Researcher: The target is bacterial ribonuclease N, with this sequence: MPAVRAADLPPEARRTLDLIARGGPFPYAKDGTVFGNFERILPREPRGYYREYTVKTPGERDRGARRIVTGREGELYWTDDHYASFREVITDGD

The starting nanobody is: EVQLLESGGGEVQPGGSLRLSCAASGFTFGPIFEHWYRQAPGKQREWVSTIDAIGNTRYASSVKGRFTISRDNAKNTLYLQMSSLRAEDTAVYYCAKLYYFPSTLRLILYWGQGTLVTVKP

Modelled complex:
Amino acid sequence: MPAVRAADLPPEARRTLDLIARGGPFPYAKDGTVFGNFERILPREPRGYYREYTVKTPGERDRGARRIVTGREGELYWTDDHYASFREVITDGD
Amino acid sequence: EVQLLESGGGEVQPGGSLRLSCAASGFTFGPIFEHWYRQAPGKQREWVSTIDAIGNTRYASSVKGRFTISRDNAKNTLYLQMSSLRAEDTAVYYCAKLYYFPSTLRLILYWGQGTLVTVKP
């Protein structure tokens, strides 16, 4: 899977990471809900393993195509094409 | 710098209970994820439980119904309440927390040093 560092994400995605860390409030009702991974683009995992968060697309009135998806073991994934492809958001090390 | 310190490990009989704690120092804002992992002798480290910043909890199937993850944000402390302990729960237990730092744009996973839990046969 291609990788990306947090610093290389769009500013809107970094704002979503900050919201996730604060526990909200989230601007969209679907934020923090289970992501089904029905297309199996991400690794196969049990239901409830993944959760989704909206990343605002500038100029869009709806949720757009940008998301952060979290995995239960602390994985973070970035998509800008409505779950059709992902990059893993990797840590910067200690 | 964030530092994590686990405590509460020890020896216990089968069926017994222990409460592990993981205190964070360095920053007062919350992490994205707070985790417990464990590593039994000679085995790979395995995921045990996670709580996210909105309070959703997850458990490995081997511990579900017996272990409860919780946190106290005022004390900056993560807990693992373990009950109905079995010999196979013997391991060093580690806390881990994923932090995002918006001022430096860094995403960092911190680990504690571990606390030993021994369930005697």

Modeller: Every structure and binding effect here is predicted; none is measured.

Researcher: Numbering the nanobody sequentially, does its L109→Y variant gain or lose affinity compared with the start?

Modeller: Neither; predicted affinity is conserved. This CDR3 leucine only grazes target T91. Tyrosine rests against T91 and hydrogen-bonds to the target's G74 backbone, but binder Y100 loses target A6. The start remains the template, meaning the best design so far.

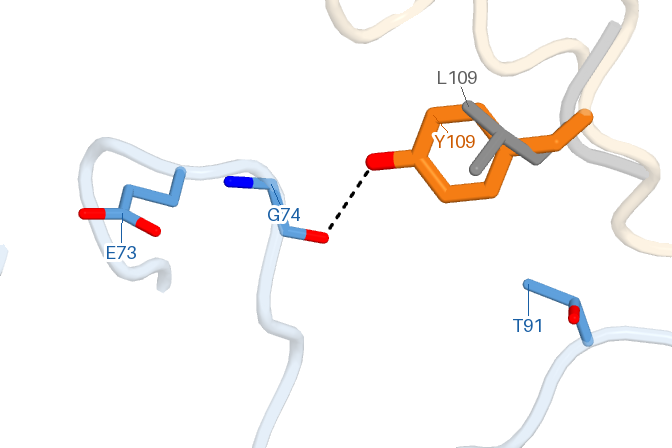
L109→Y beside target E73, G74 and T91, with the old side chain gray, the new one orange and target residues blue. Only one of the repeated predictions is pictured each time, with dashes for its possible hydrogen bonds; a bond that most other predictions lack is treated as absent in the text.

Researcher: If we make L98→V, do we lose affinity?

Modeller: Yes, predicted affinity falls sharply. L98 in CDR3 lies against target L76, which the shorter valine no longer holds. Binder F33 picks up L76, but apparently cannot substitute for that hydrophobic contact. Leucine stays.

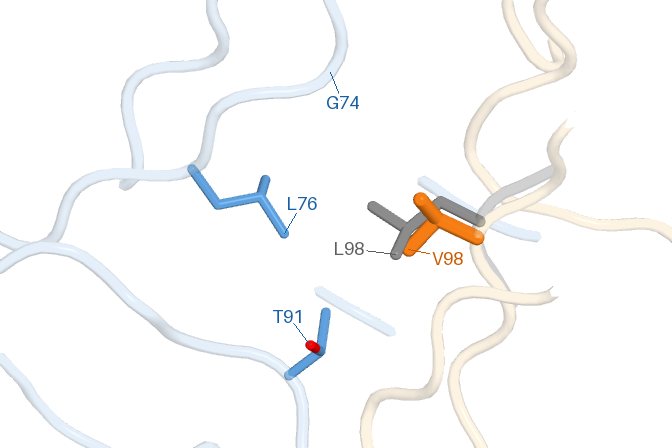
L98→V with target G74, L76 and T91.

Researcher: Does Y59→Q/I108→R improve binding over the template?

Modeller: No, predicted binding is on a par, so neither replacement is kept. CDR2 position 59 gives up a faint contact with target R72. In CDR3, I108 skims target G93, whereas arginine lies against the acidic D92 and D94. Binder H35 also loses target E73, so gains and losses may cancel.

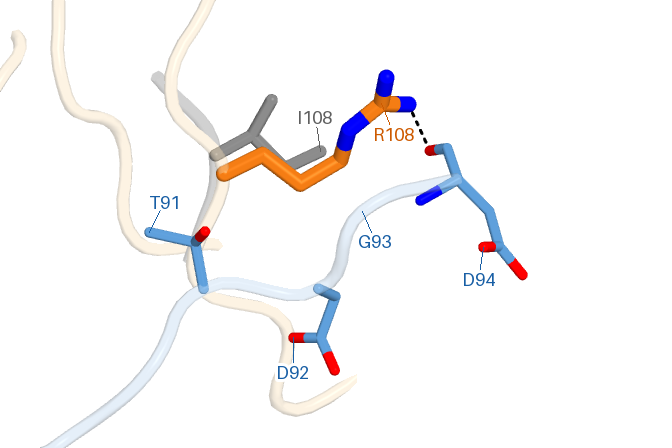
I108→R with target T91, D92, G93 and D94.

Researcher: How does I108→N fare against the template?

Modeller: It fares far worse in the prediction and is dropped. No reliable bound arrangement emerges. Isoleucine's marginal contact with target G93 does not explain this, and arginine is tolerated in the previous step, so a simple need for hydrophobicity does not fit either.

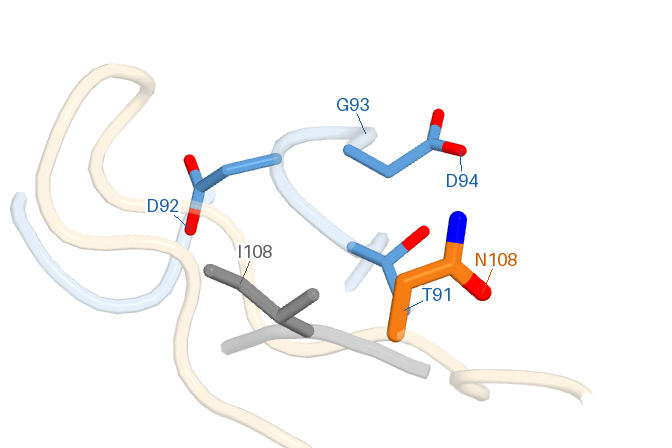
I108→N overlaid on the template's pose, with target T91, D92, G93 and D94.

Researcher: Does G30→P gain or lose affinity?

Modeller: It gains predicted affinity and becomes the template. The CDR1 glycine hardly reaches target A21, while proline sits against it, although binder Y100 loses target D18. The ring adds nonpolar surface and restricts the backbone, either of which could help.

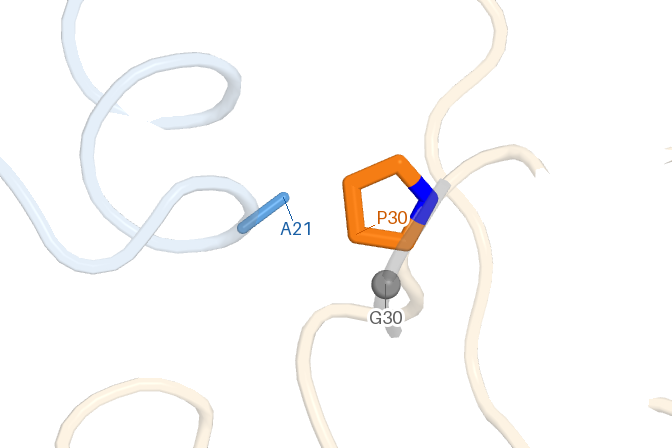
G30→P beside target A21.

Researcher: If we make L107→K, do we lose affinity?

Modeller: Yes, predicted affinity falls steeply, with no dependable placement of the binder. L107 in CDR3 nestles against target L76 and T91 while its backbone hydrogen-bonds with D92. Lysine probably brings a charge where a nonpolar side chain is needed. We keep leucine.

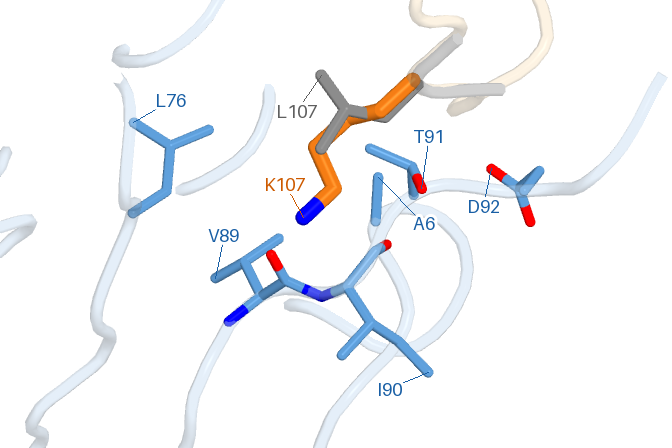
L107→K overlaid on the template's pose, with target A6, L76 and V89 through D92.

Researcher: Does F33→I/I54→T improve binding?

Modeller: No, predicted binding declines greatly, and the complex becomes uncertain. In the template, which stands, CDR1's F33 covers target T70 and G74, and CDR2's I54 meets target F26. Losing the flat ring, making position 54 more polar, or both could be responsible.

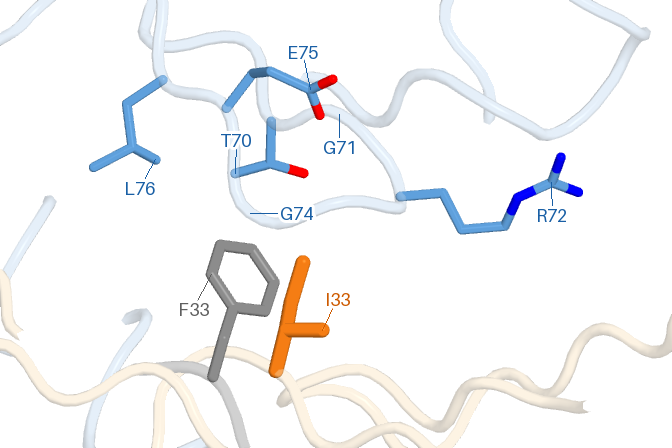
F33→I with target T70, R72, G74 and L76.

Researcher: How does F33→I/I54→A fare?

Modeller: It also fares far worse computationally, without a trustworthy pose, and is discarded. The shared F33→I is a suspect, since an aromatic ring can lie flat over a glycine such as target G74. But both steps also shorten binder position 54 beside target F26, so neither isolates the cause.

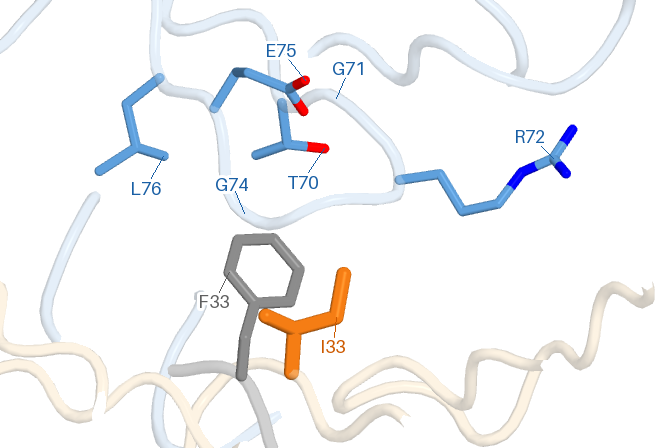
F33→I near target T70, G71, G74 and E75.

Researcher: Does L107→Y gain or lose affinity?

Modeller: It loses a great deal of predicted affinity, so leucine stays. The binder shifts, with tyrosine touching target L17, I20, G74 and L76 and hydrogen-bonding to the L17 backbone. The bonds to target D92 disappear, binder F33 leaves target T70 and G74, and binder W47 leaves target E73. New hydrogen bonds from binder H35 and Y37 to target R72 and E73, respectively, apparently cannot compensate.

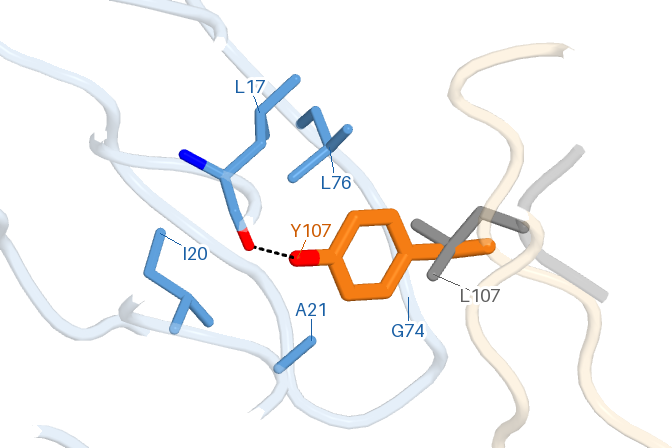
L107→Y with target L17, I20, A21, G74 and L76, the old binder overlaid on the new pose.

Researcher: If we make I54→L, do we lose affinity?

Modeller: No, predicted affinity is kept. Leucine retains the contact with target F26 and adds G23. This loop patch seems to accept either hydrophobic shape, and the template is unchanged.

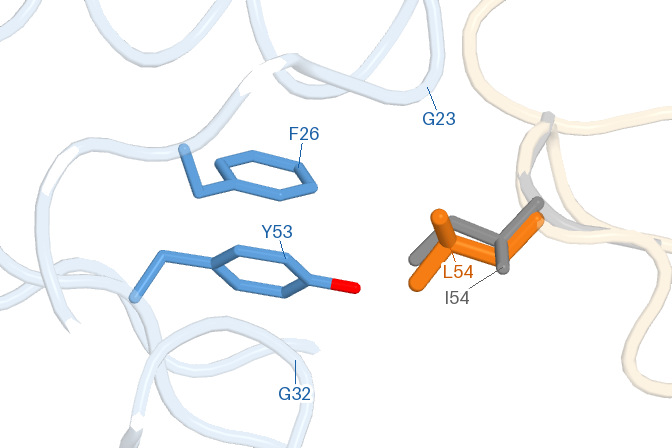
I54→L with target G23, F26, G32 and Y53.

Researcher: Does F101→N/L105→A improve binding?

Modeller: Yes, predicted binding improves, and both CDR3 replacements enter the template. Position 101 has no stable target contact before or after. L105 touches target A7 and R14; alanine gives up R14, keeps A7 and forms a backbone-to-backbone hydrogen bond with it. Binder Y100 and P102 gain target D18, and binder P30 reaches target R22. The loop may seat better, but neither replacement can be credited alone.

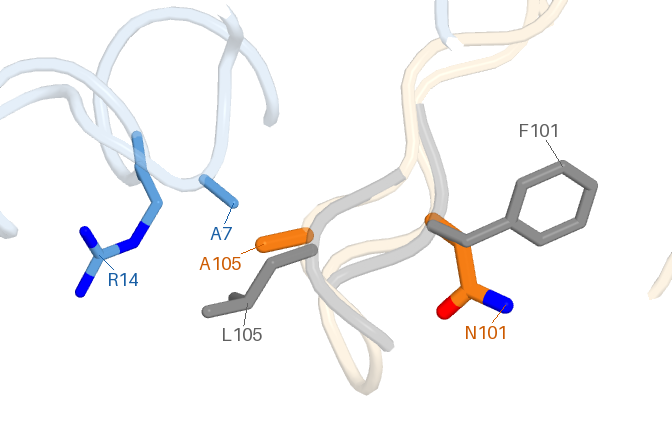
F101→N/L105→A with target A7 and R14.

Researcher: How does L109→F fare against this template?

Modeller: About equally in the prediction, so it is not adopted. The ring trades leucine's glancing contact with target T91 for contact with G74. As with tyrosine, an aromatic side chain here brings no clear benefit.

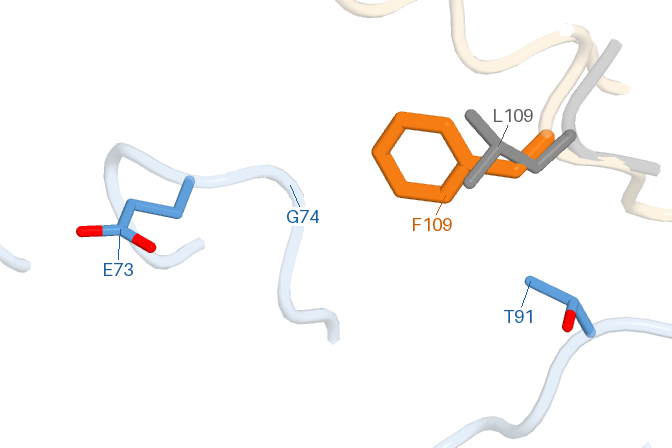
L109→F with target E73, G74 and T91.

Researcher: Does R58→Y gain or lose affinity?

Modeller: It gains predicted affinity and is carried forward. R58 in CDR2 holds a positive charge near the target's positive R51. Tyrosine hydrogen-bonds to R51 instead and still leans on target R72. Binder N56 also gains a hydrogen bond to R51, and binder I54 gains target F26 and G32. Exchanging repulsion for a neutral polar partner is the likely benefit.

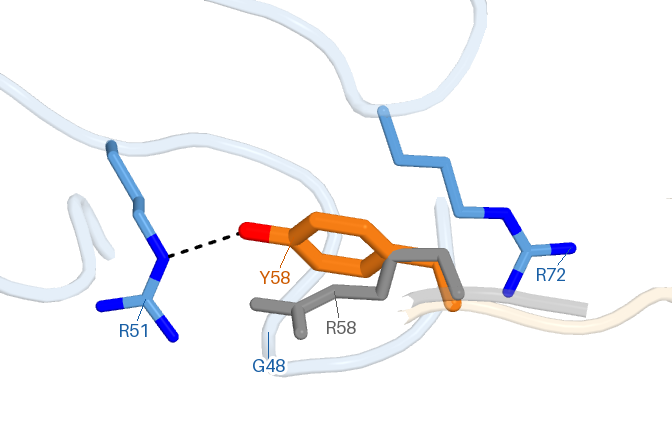
R58→Y with target G48, R51 and R72.

Researcher: If we make E34→M/I54→E, do we lose affinity?

Modeller: Yes, predicted affinity drops heavily, no convincing complex forms, and the pair is rejected. E34 in CDR1 has no consistent target contact, while I54 sits among target G23, F26 and G32. A carboxylate probably suits that patch poorly, though an indirect effect of M34 cannot be excluded.

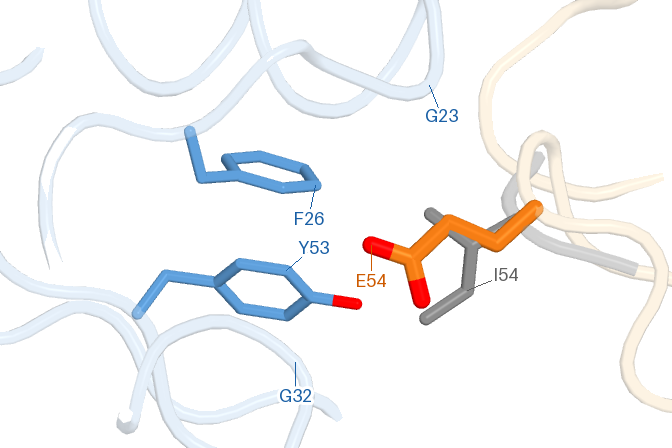
I54→E overlaid on the template's pose, with target G23, F26, G32 and Y53.

Researcher: On the current template, does L107→Y improve binding?

Modeller: No, predicted binding declines, and leucine remains. This time tyrosine preserves the contacts with target L76 and T91 and the bonds to D92, adding A6, V89 and I90. However, binder L98 loses target L76. The larger ring may crowd its neighbour out, so touching more residues need not help.

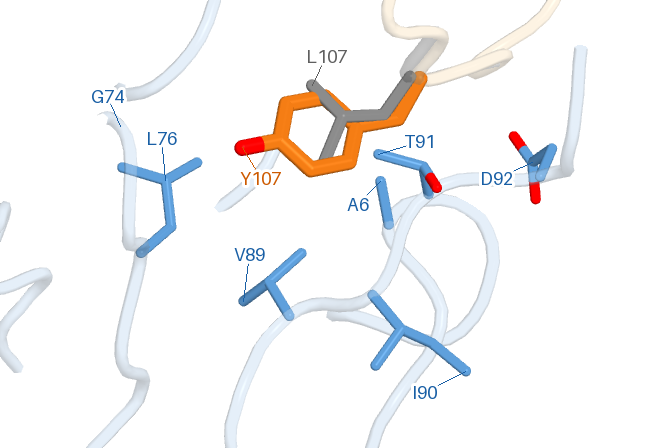
L107→Y with target A6, G74, L76 and V89 through D92.

Researcher: How does L109→F fare with Y58 in place?

Modeller: About equally again in the prediction. Phenylalanine meets target G74 where leucine merely brushes T91, and the template stays as it is.

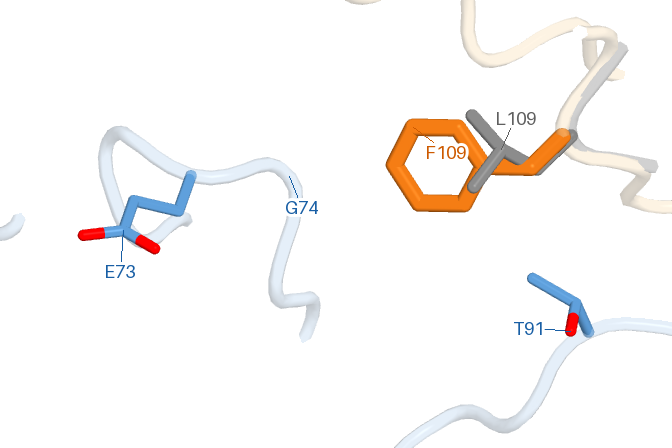
L109→F beside target E73, G74 and T91.

Researcher: Which design is best overall?

Modeller: The one carrying G30→P/R58→Y/F101→N/L105→A. It is predicted to bind far better than the start, with a confidently modelled interface. Its sequence is: EVQLLESGGGEVQPGGSLRLSCAASGFTFPPIFEHWYRQAPGKQREWVSTIDAIGNTYYASSVKGRFTISRDNAKNTLYLQMSSLRAEDTAVYYCAKLYYNPSTARLILYWGQGTLVTVKP

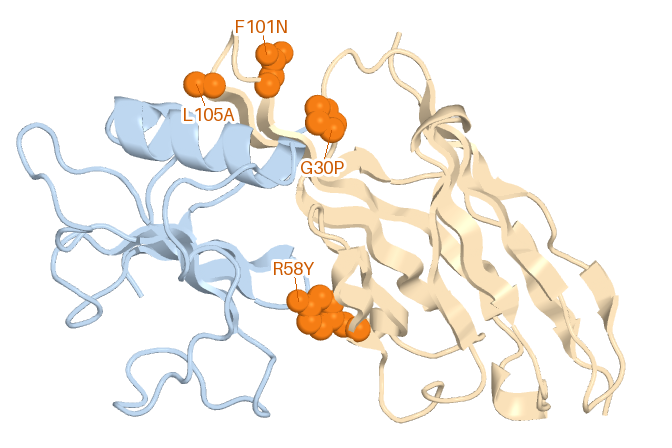
The whole final complex, with the target pale blue, the binder pale orange and side chains that differ from the start as orange spheres.

Researcher: What does this target want from a binder?

Modeller: The predictions favor leucines at binder positions 98 and 107 against target L76, with the backbone of 107 bonded to target D92. They favor keeping binder F33 over target T70 and G74 together with isoleucine or leucine at 54 beside target F26, although those requirements are not separated.

Around these, they favor proline at binder position 30 against target A21, neutral tyrosine at 58 facing target R51, and the binder pair N101 and A105, with the latter's backbone bonded to target A7. Binder H35, W47 and T50 contact the target's R72 and E73 loop, and binder Y100 lies against its helical residues, but no step varies them.

The predictions argue against shortening binder L98 to valine, putting lysine or tyrosine at 107 or asparagine at 108, and leaving a positive charge beside target R51. Small or charged side chains at binder position 54 are suspect, and an aromatic ring at 109 offers no expected gain.